# A minibinder on the strand face of a Runella LytTR-type domain: substitutions and their predicted effects

## The covered surface

The binder covers a face of the target made of beta strands and the loops beside them. The middle of this face is greasy, lined with leucine, methionine and alanine, while arginines and a tyrosine stand around it. A good partner therefore needs hydrophobic side chains for the middle and acidic ones for the rim. The target is an HTH LytTR-type domain-containing protein from Runella; domains of this family typically bind DNA in bacterial transcription regulators.

Target sequence: MNALSHLPNSGNYLVLLRGRLRLRIADIVRLEADRNYTRFVLADGRALLMARTLGSFEKELSSIFFRANKSVLVNRLYIKVFAKDWLEMMDGFGVAVARRRKI

Starting binder, 83 residues: MEPRRVDLTALGIKPEHAREVLEAAREELGLEPDEVIVEMNIRPGRRPTKRLVVAADPSELPEIARQFAEAARRLAAELERRQ

Computed backbone of the complex, before any changes:
Amino acid sequence: MNALSHLPNSGNYLVLLRGRLRLRIADIVRLEADRNYTRFVLADGRALLMARTLGSFEKELSSIFFRANKSVLVNRLYIKVFAKDWLEMMDGFGVAVARRRKI
Amino acid sequence: MEPRRVDLTALGIKPEHAREVLEAAREELGLEPDEVIVEMNIRPGRRPTKRLVVAADPSELPEIARQFAEAARRLAAELERRQ
């Protein structure tokens, strides 16, 4: 049990497709920018691609997700190691951490 | 409330072309950004699968699937010309 399991819950779900698709926030490992599109990496091995910018999702998910750099928004629940200039996800995925985002 | 899923795997469209597929689907079907996504199942040791997932009125589902199948065939031909 990590301390992040006690964070305020603003809905448990990210709602997509005009309400027709609901993603549990705990199932989303990270979001990656693909130009003006966003790729969702899910814990069950799926990936989703949507025509919304990463920044638009950052505002909605800011309570649980950390914007590591301009291209990656990570779910804090899946961070294994957080270092000065990088972090490692529980699945071994490494992410550079931009200096401006260390606050 | 279930979104419509259109299986793209049999069309031979590679996972690395997901953005092009999504752009083509939106253009051909007149869909807004919040009405369609591309879903990929990329598990190690499994054949990749790809689906278009649309928020559609149930009365429109057969026509949307038909129109997208036609657009997907055109996209596949275009992608073959690109390498």

All structures here are computed models, and whether a substitution strengthens, weakens or preserves binding is likewise a computed judgement, not a measurement.

In the starting model, the binder's first strand runs beside the target's strand residues 45 to 50. Binder V38 and M40 pair through their backbones with target L49 and A47. Binder I37 sits against target L17, L48 and M50, and binder L22, on helix 1, covers target Y37, L49 and M50. At the rim, binder E39 forms a salt bridge with target R46, and binder D34 and E35 do the same with target R18.

## The first strand and the segments around it

The first step combines I13L, in a loop, with N41D, on the first strand. With I13L and N41D, the overall complex is predicted to be more tightly bound, and both are carried forward. Residue 13 has no steady contact with the target before or after. Residue 41 only grazes target G45 and R46 in either form, but aspartate brings a negative charge near R46, which may help. The pair is not separated.

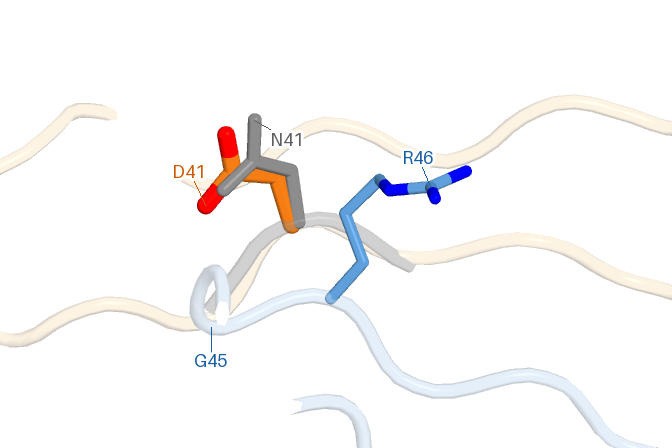
Close-up of N41D, with the old side chain in gray, the new one in orange and target residues G45 and R46 in blue. The close-ups each come from a single predicted structure, whose polar contacts are dashed; a bond that most other predictions lack is treated as absent in the text.

The next step pairs V36F with E39R, both on the first strand. The affinity of the V36F and E39R variant is estimated to be far lower than that of the incumbent, which stays in place. Binder V36 merely brushes target L17, whereas E39 holds a salt bridge with R46 and lies against L48. Neither new side chain is placed reliably by the model. Arginine at 39 would set positive charge against positive charge at R46, a likely part of the loss.

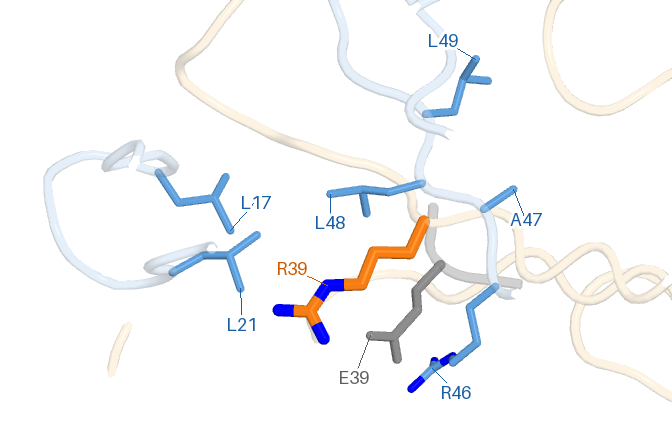
Close-up of E39R, with target residues L17, L21, R46, A47, L48 and L49.

R5P, in the N-terminal loop, is now tried with I37L, on the first strand. Entry type: variant. Change: R5P and I37L. Verdict: predicted stabilizing for binding. Both join the incumbent. Binder R5 lies near target R46, a like charge; P5 has no steady contact, so relief from repulsion is a plausible gain. L37 keeps the same neighbours as I37, namely target L17, L48 and M50. Which substitution matters more is not resolved.

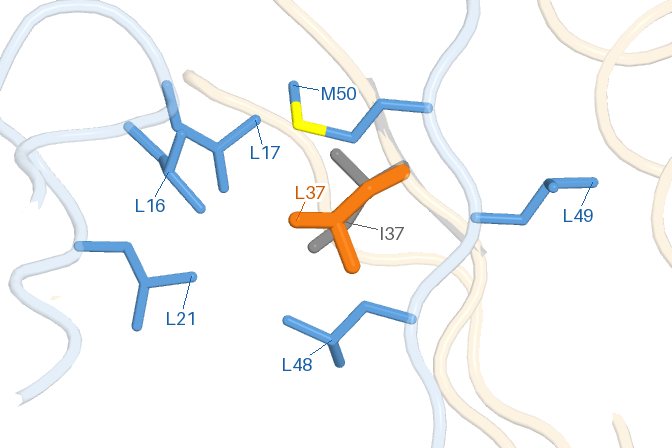
Close-up of I37L, with target residues L16, L17, L21, L48, L49 and M50.

The following step joins R26G, on helix 1, to V36M, on the first strand. The R26G and V36M variant shows better predicted binding and becomes the incumbent. Binder R26 rests on target A51, a contact that glycine gives up. Residue 36 lightly touches target L17 and M50 as either valine or methionine. The listed contacts do not account for the gain, and the two substitutions are not tested apart.

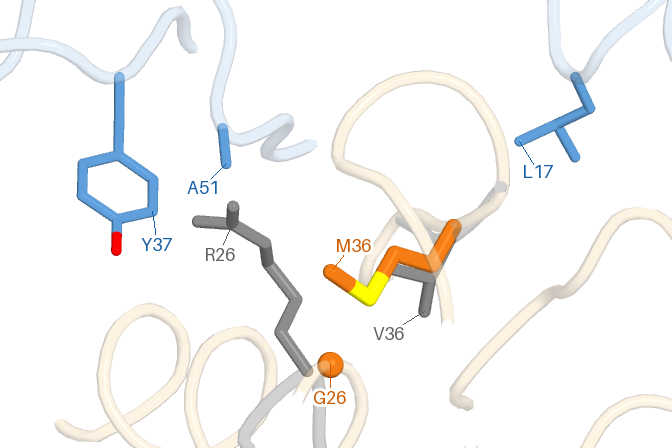
Close-up of V36M and R26G, with target residues L17, Y37 and A51.

Two tyrosines come next on the first strand, L37Y and M40Y. Once L37Y and M40Y are introduced, the binder becomes, by prediction, a weaker one, and the incumbent is kept. Y37 of the binder retains the contacts of L37 with target L17, L48 and M50 and adds L21. Y40 keeps both the backbone pairing and the side-chain contact with target A47. More contact does not mean a better score here; tyrosine's polar hydroxyl may suit this greasy patch poorly.

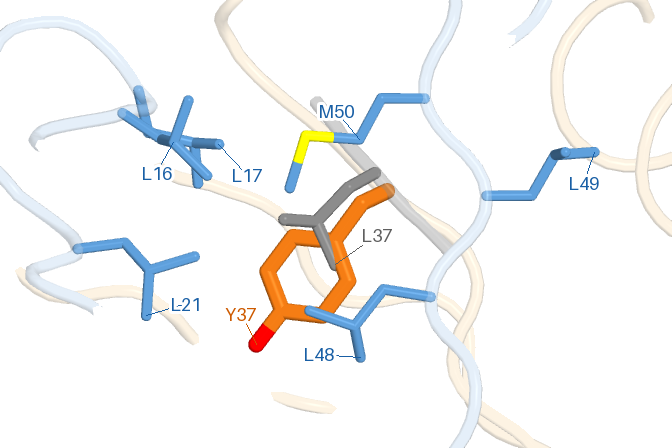
Close-up of L37Y, with target residues L16, L17, L21, L48, L49 and M50.

## Helix 2 and helix 1

A69L changes a single residue on helix 2. The short version for A69L: likely better binding, according to the model, and it is carried forward. Neither alanine nor leucine at 69 has a steady contact with the target, and a salt bridge between binder D57 and target R20 disappears. The interface therefore does not explain the gain. Leucine's extra hydrophobic bulk may instead help the binder hold its own shape.

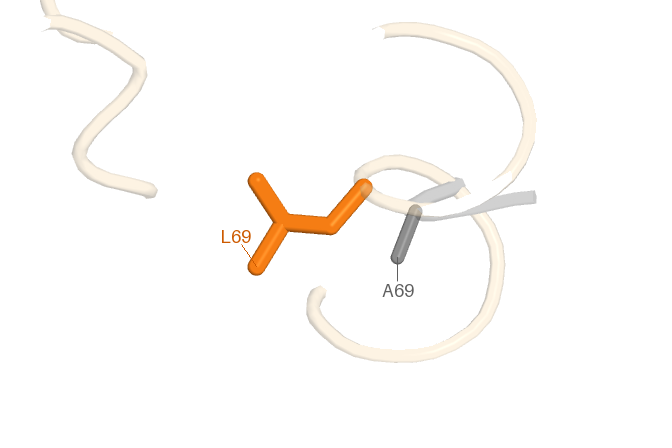
Close-up of A69L, with no target residue close enough to be drawn.

On helix 1, L22F is tested alone. With L22F, the overall complex is predicted to be much more loosely bound, so L22 stays. Binder L22 covers target Y37, L49 and M50; phenylalanine touches all of these and A51 as well, while neighbouring binder A18 loses its contact with L49. The larger ring may crowd this part of the interface, though the contact list alone does not show why the drop is so large.

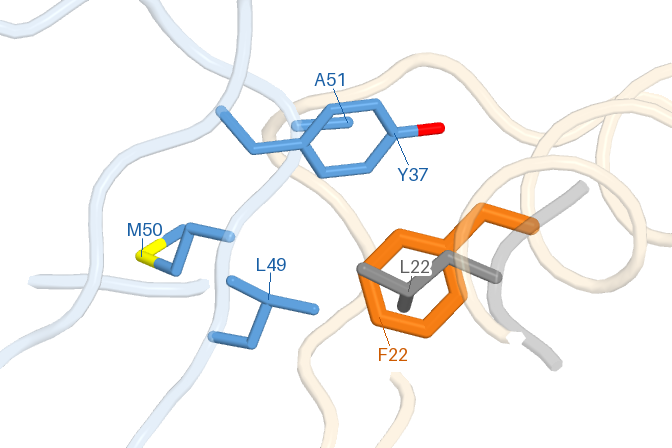
Close-up of L22F, with target residues Y37, L49, M50 and A51.

## The strand centre and the R18 corner

L37P returns to the middle of the first strand, again as a lone substitution. The L37P variant's affinity for the target is estimated to be far lower than that of the incumbent, and L37 is retained. Leucine here covers target L17, L48 and M50; the model gives proline no dependable position. Proline is poorly suited to the middle of a strand, which is the likeliest reason.

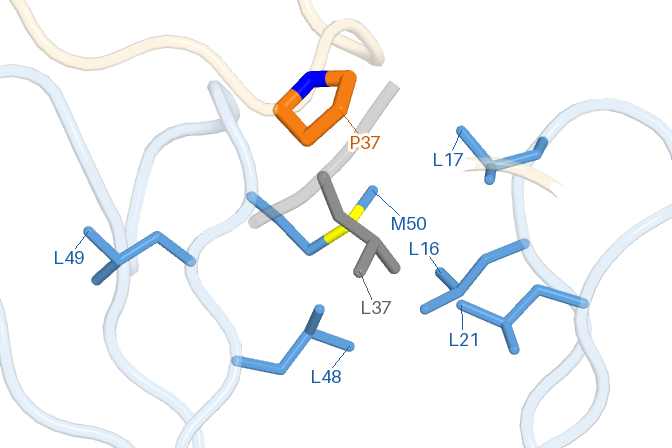
Close-up of L37P, with target residues L16, L17, L21, L48, L49 and M50.

M40F, on the first strand, is combined with A56P, in a loop. Entry type: variant. Change: M40F and A56P. Verdict: predicted destabilizing for binding. The incumbent stands. F40 keeps the backbone pairing with target A47 and also rests its side chain there. At 56, alanine's backbone hydrogen bond to target R20 is lost with proline, although binder A55 picks up a similar one. Proline's reduced capacity for backbone hydrogen bonding may contribute, but the two effects are not separated.

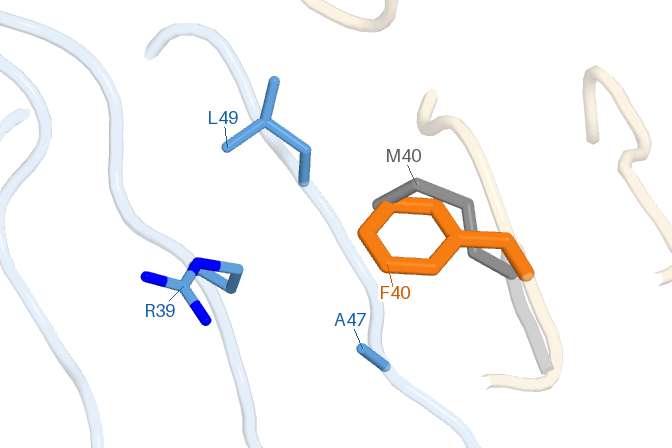
Close-up of M40F, with target residues R39, A47 and L49.

Two loop residues change together in D34T and A55E. The D34T and A55E variant shows poorer predicted binding and is set aside. Binder D34 makes a salt bridge with target R18; threonine loses it and leans on target R52 instead. Binder E55 forms a new salt bridge with R18 and still touches L17. The acid is thus moved rather than removed, and the exchange appears unfavourable. Why the new position serves less well is not evident from the contacts.

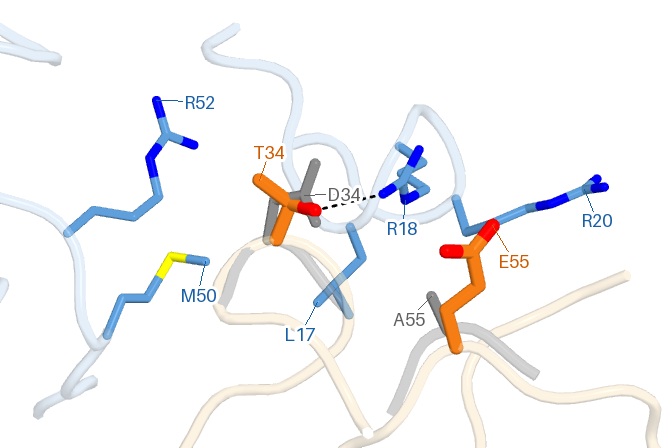
Close-up of D34T and A55E, with target residues L17, R18, R20, M50 and R52.

## The N-terminal segment and the strand centre

P5Y alters the N-terminal loop alone. Once P5Y is introduced, the binder becomes, by prediction, neither tighter nor weaker, and the incumbent keeps P5. Neither residue has a steady contact with the target. Tyrosine, like proline, carries no positive charge to set against target R46, which fits the lack of change.

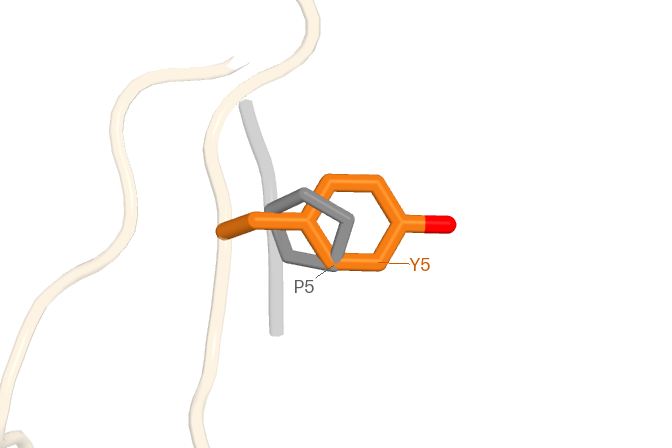
Close-up of P5Y, with no target residue close enough to be drawn.

M36V, which restores the starting residue, is paired with M40Y on the first strand. The short version for M36V and M40Y: likely worse binding, as modelled, and both methionines remain. Residue 36 grazes target L17 and M50 in either form, and Y40 gains side-chain contact with target A47 while keeping its backbone pairing. The contacts do not explain the loss, nor do they show which substitution causes it.

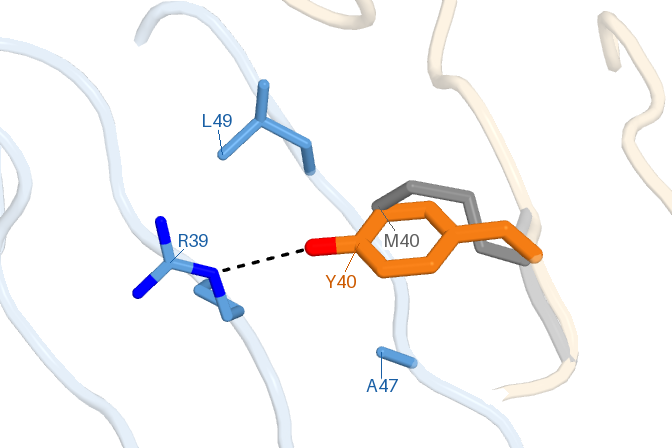
Close-up of M40Y, with target residues R39, A47 and L49.

L37G, on the first strand, is joined by V53I, on the second. With L37G and V53I, the overall complex is predicted to be far more loosely bound, and neither is kept. I53 still lies against target L17, just as V53 does. Glycine at 37 only skims target L17, L49 and M50, and leucine's contact with L48 is gone. Losing the hydrophobic side chain at 37 is the probable main cost.

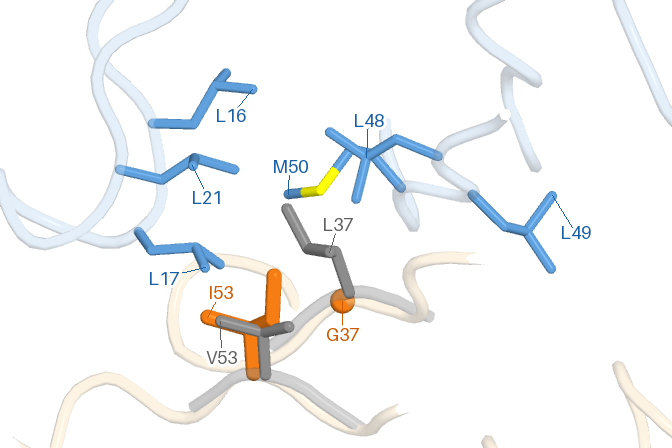
Close-up of L37G and V53I, with target residues L16, L17, L21, L48, L49 and M50.

V38G, on the first strand, is tried with I42L, in the loop just after it. The affinity of the V38G and I42L variant is estimated to be far lower than that of the incumbent, which is unchanged. G38 keeps its backbone pairing with target L49. L42, however, loses the backbone pairing with target G45 and the contact with A47 that I42 has. Glycine's flexibility may also loosen the strand; the shares are unknown.

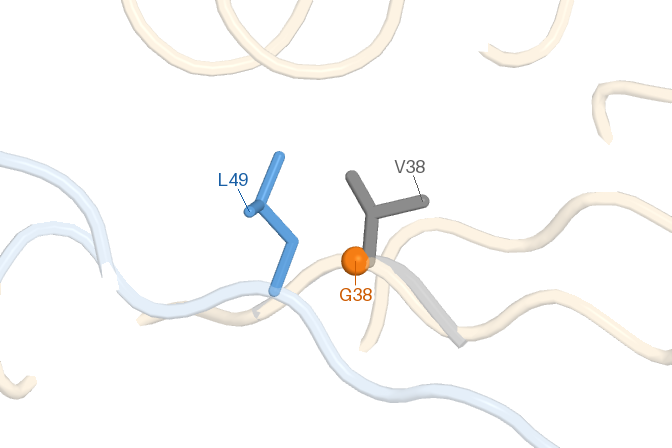
Close-up of V38G, with target residue L49.

A10E places an acid in a loop near the N-terminus. Entry type: variant. Change: A10E. Verdict: predicted neutral for binding. The incumbent keeps A10. Neither side chain has a steady contact with the target, so the added charge has no clear partner there.

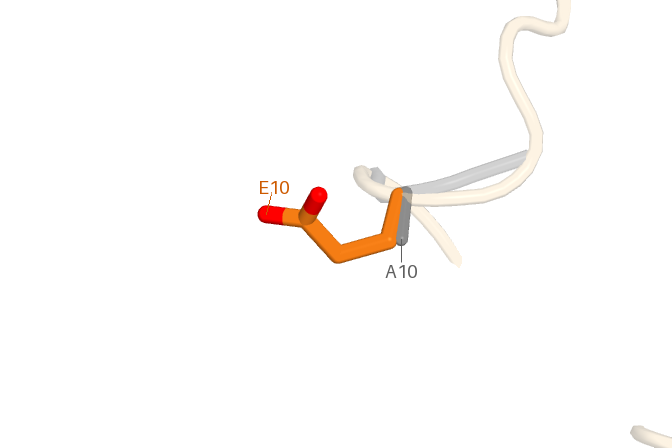
Close-up of A10E, with no target residue close enough to be drawn.

## The second strand

K50I replaces a charged residue on the binder's second strand with a hydrophobic one. The K50I variant shows better predicted binding and becomes the incumbent. Residue 50 has no steady contact with the target in either form, but binder M40 now rests against target A47 and L48. Isoleucine generally suits strands well, so an indirect effect through the binder's own fold is possible.

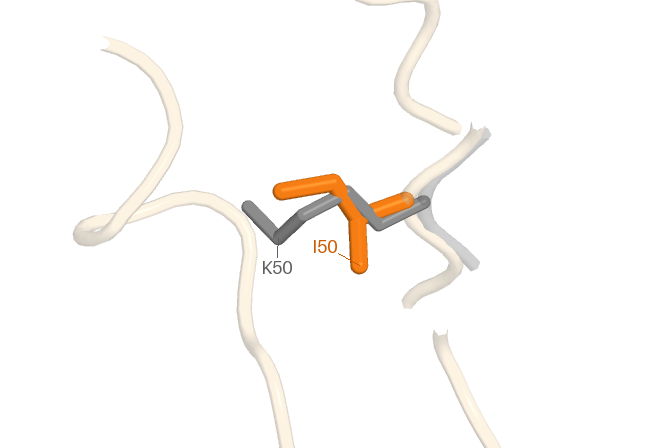
Close-up of K50I, with no target residue close enough to be drawn.

## The resulting complex

This last incumbent is the overall best. It carries R5P, I13L, R26G, V36M, I37L, N41D, K50I and A69L, and it is predicted to bind far better than the starting design. The model places its interface with confidence, including a salt bridge between binder R19 and target D34.

Final binder: MEPRPVDLTALGLKPEHAREVLEAAGEELGLEPDEMLVEMDIRPGRRPTIRLVVAADPSELPEIARQFLEAARRLAAELERRQ

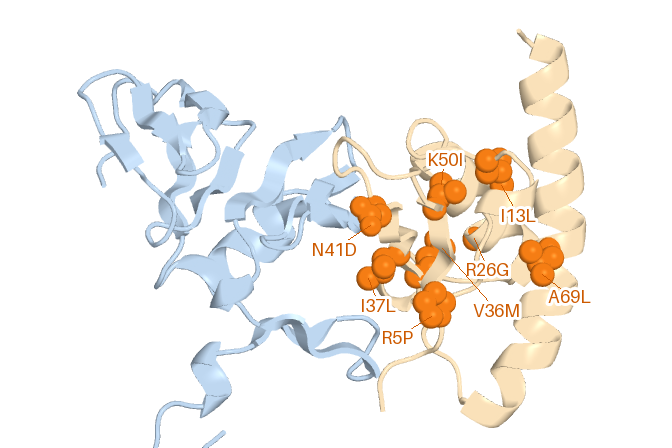
The whole final complex, with the target in pale blue, the binder in pale orange and the side chains that differ from the start as orange spheres.

## What this target wants from a binder

The predictions favor a hydrophobic centre of moderate size. Position 37 carries much of it, against target L17, L48 and M50: leucine serves well, proline alone is heavily penalized, and glycine and tyrosine fall in losing pairs. Position 22 favors leucine over phenylalanine. Methionine at 40 outlasts every aromatic tried, and methionine at 36 looks suitable, though neither position is ever tested alone.

The rim calls for acids facing arginines. Glutamate at 39 pairs with target R46, and aspartate at 34, beside E35, pairs with target R18; the variants that replace 39 or 34 do worse, each alongside a second substitution. Positive charge near R46 is best avoided, while position 5 appears to tolerate proline or tyrosine equally.

The strand between 37 and 42 needs a backbone that can pair with the target's, so proline and glycine are poor choices there. Finally, residues far from the target still matter: A69L and K50I each improve the prediction alone without touching it. New contacts are not a sufficient guide either, since several variants that gain them are predicted to bind less well.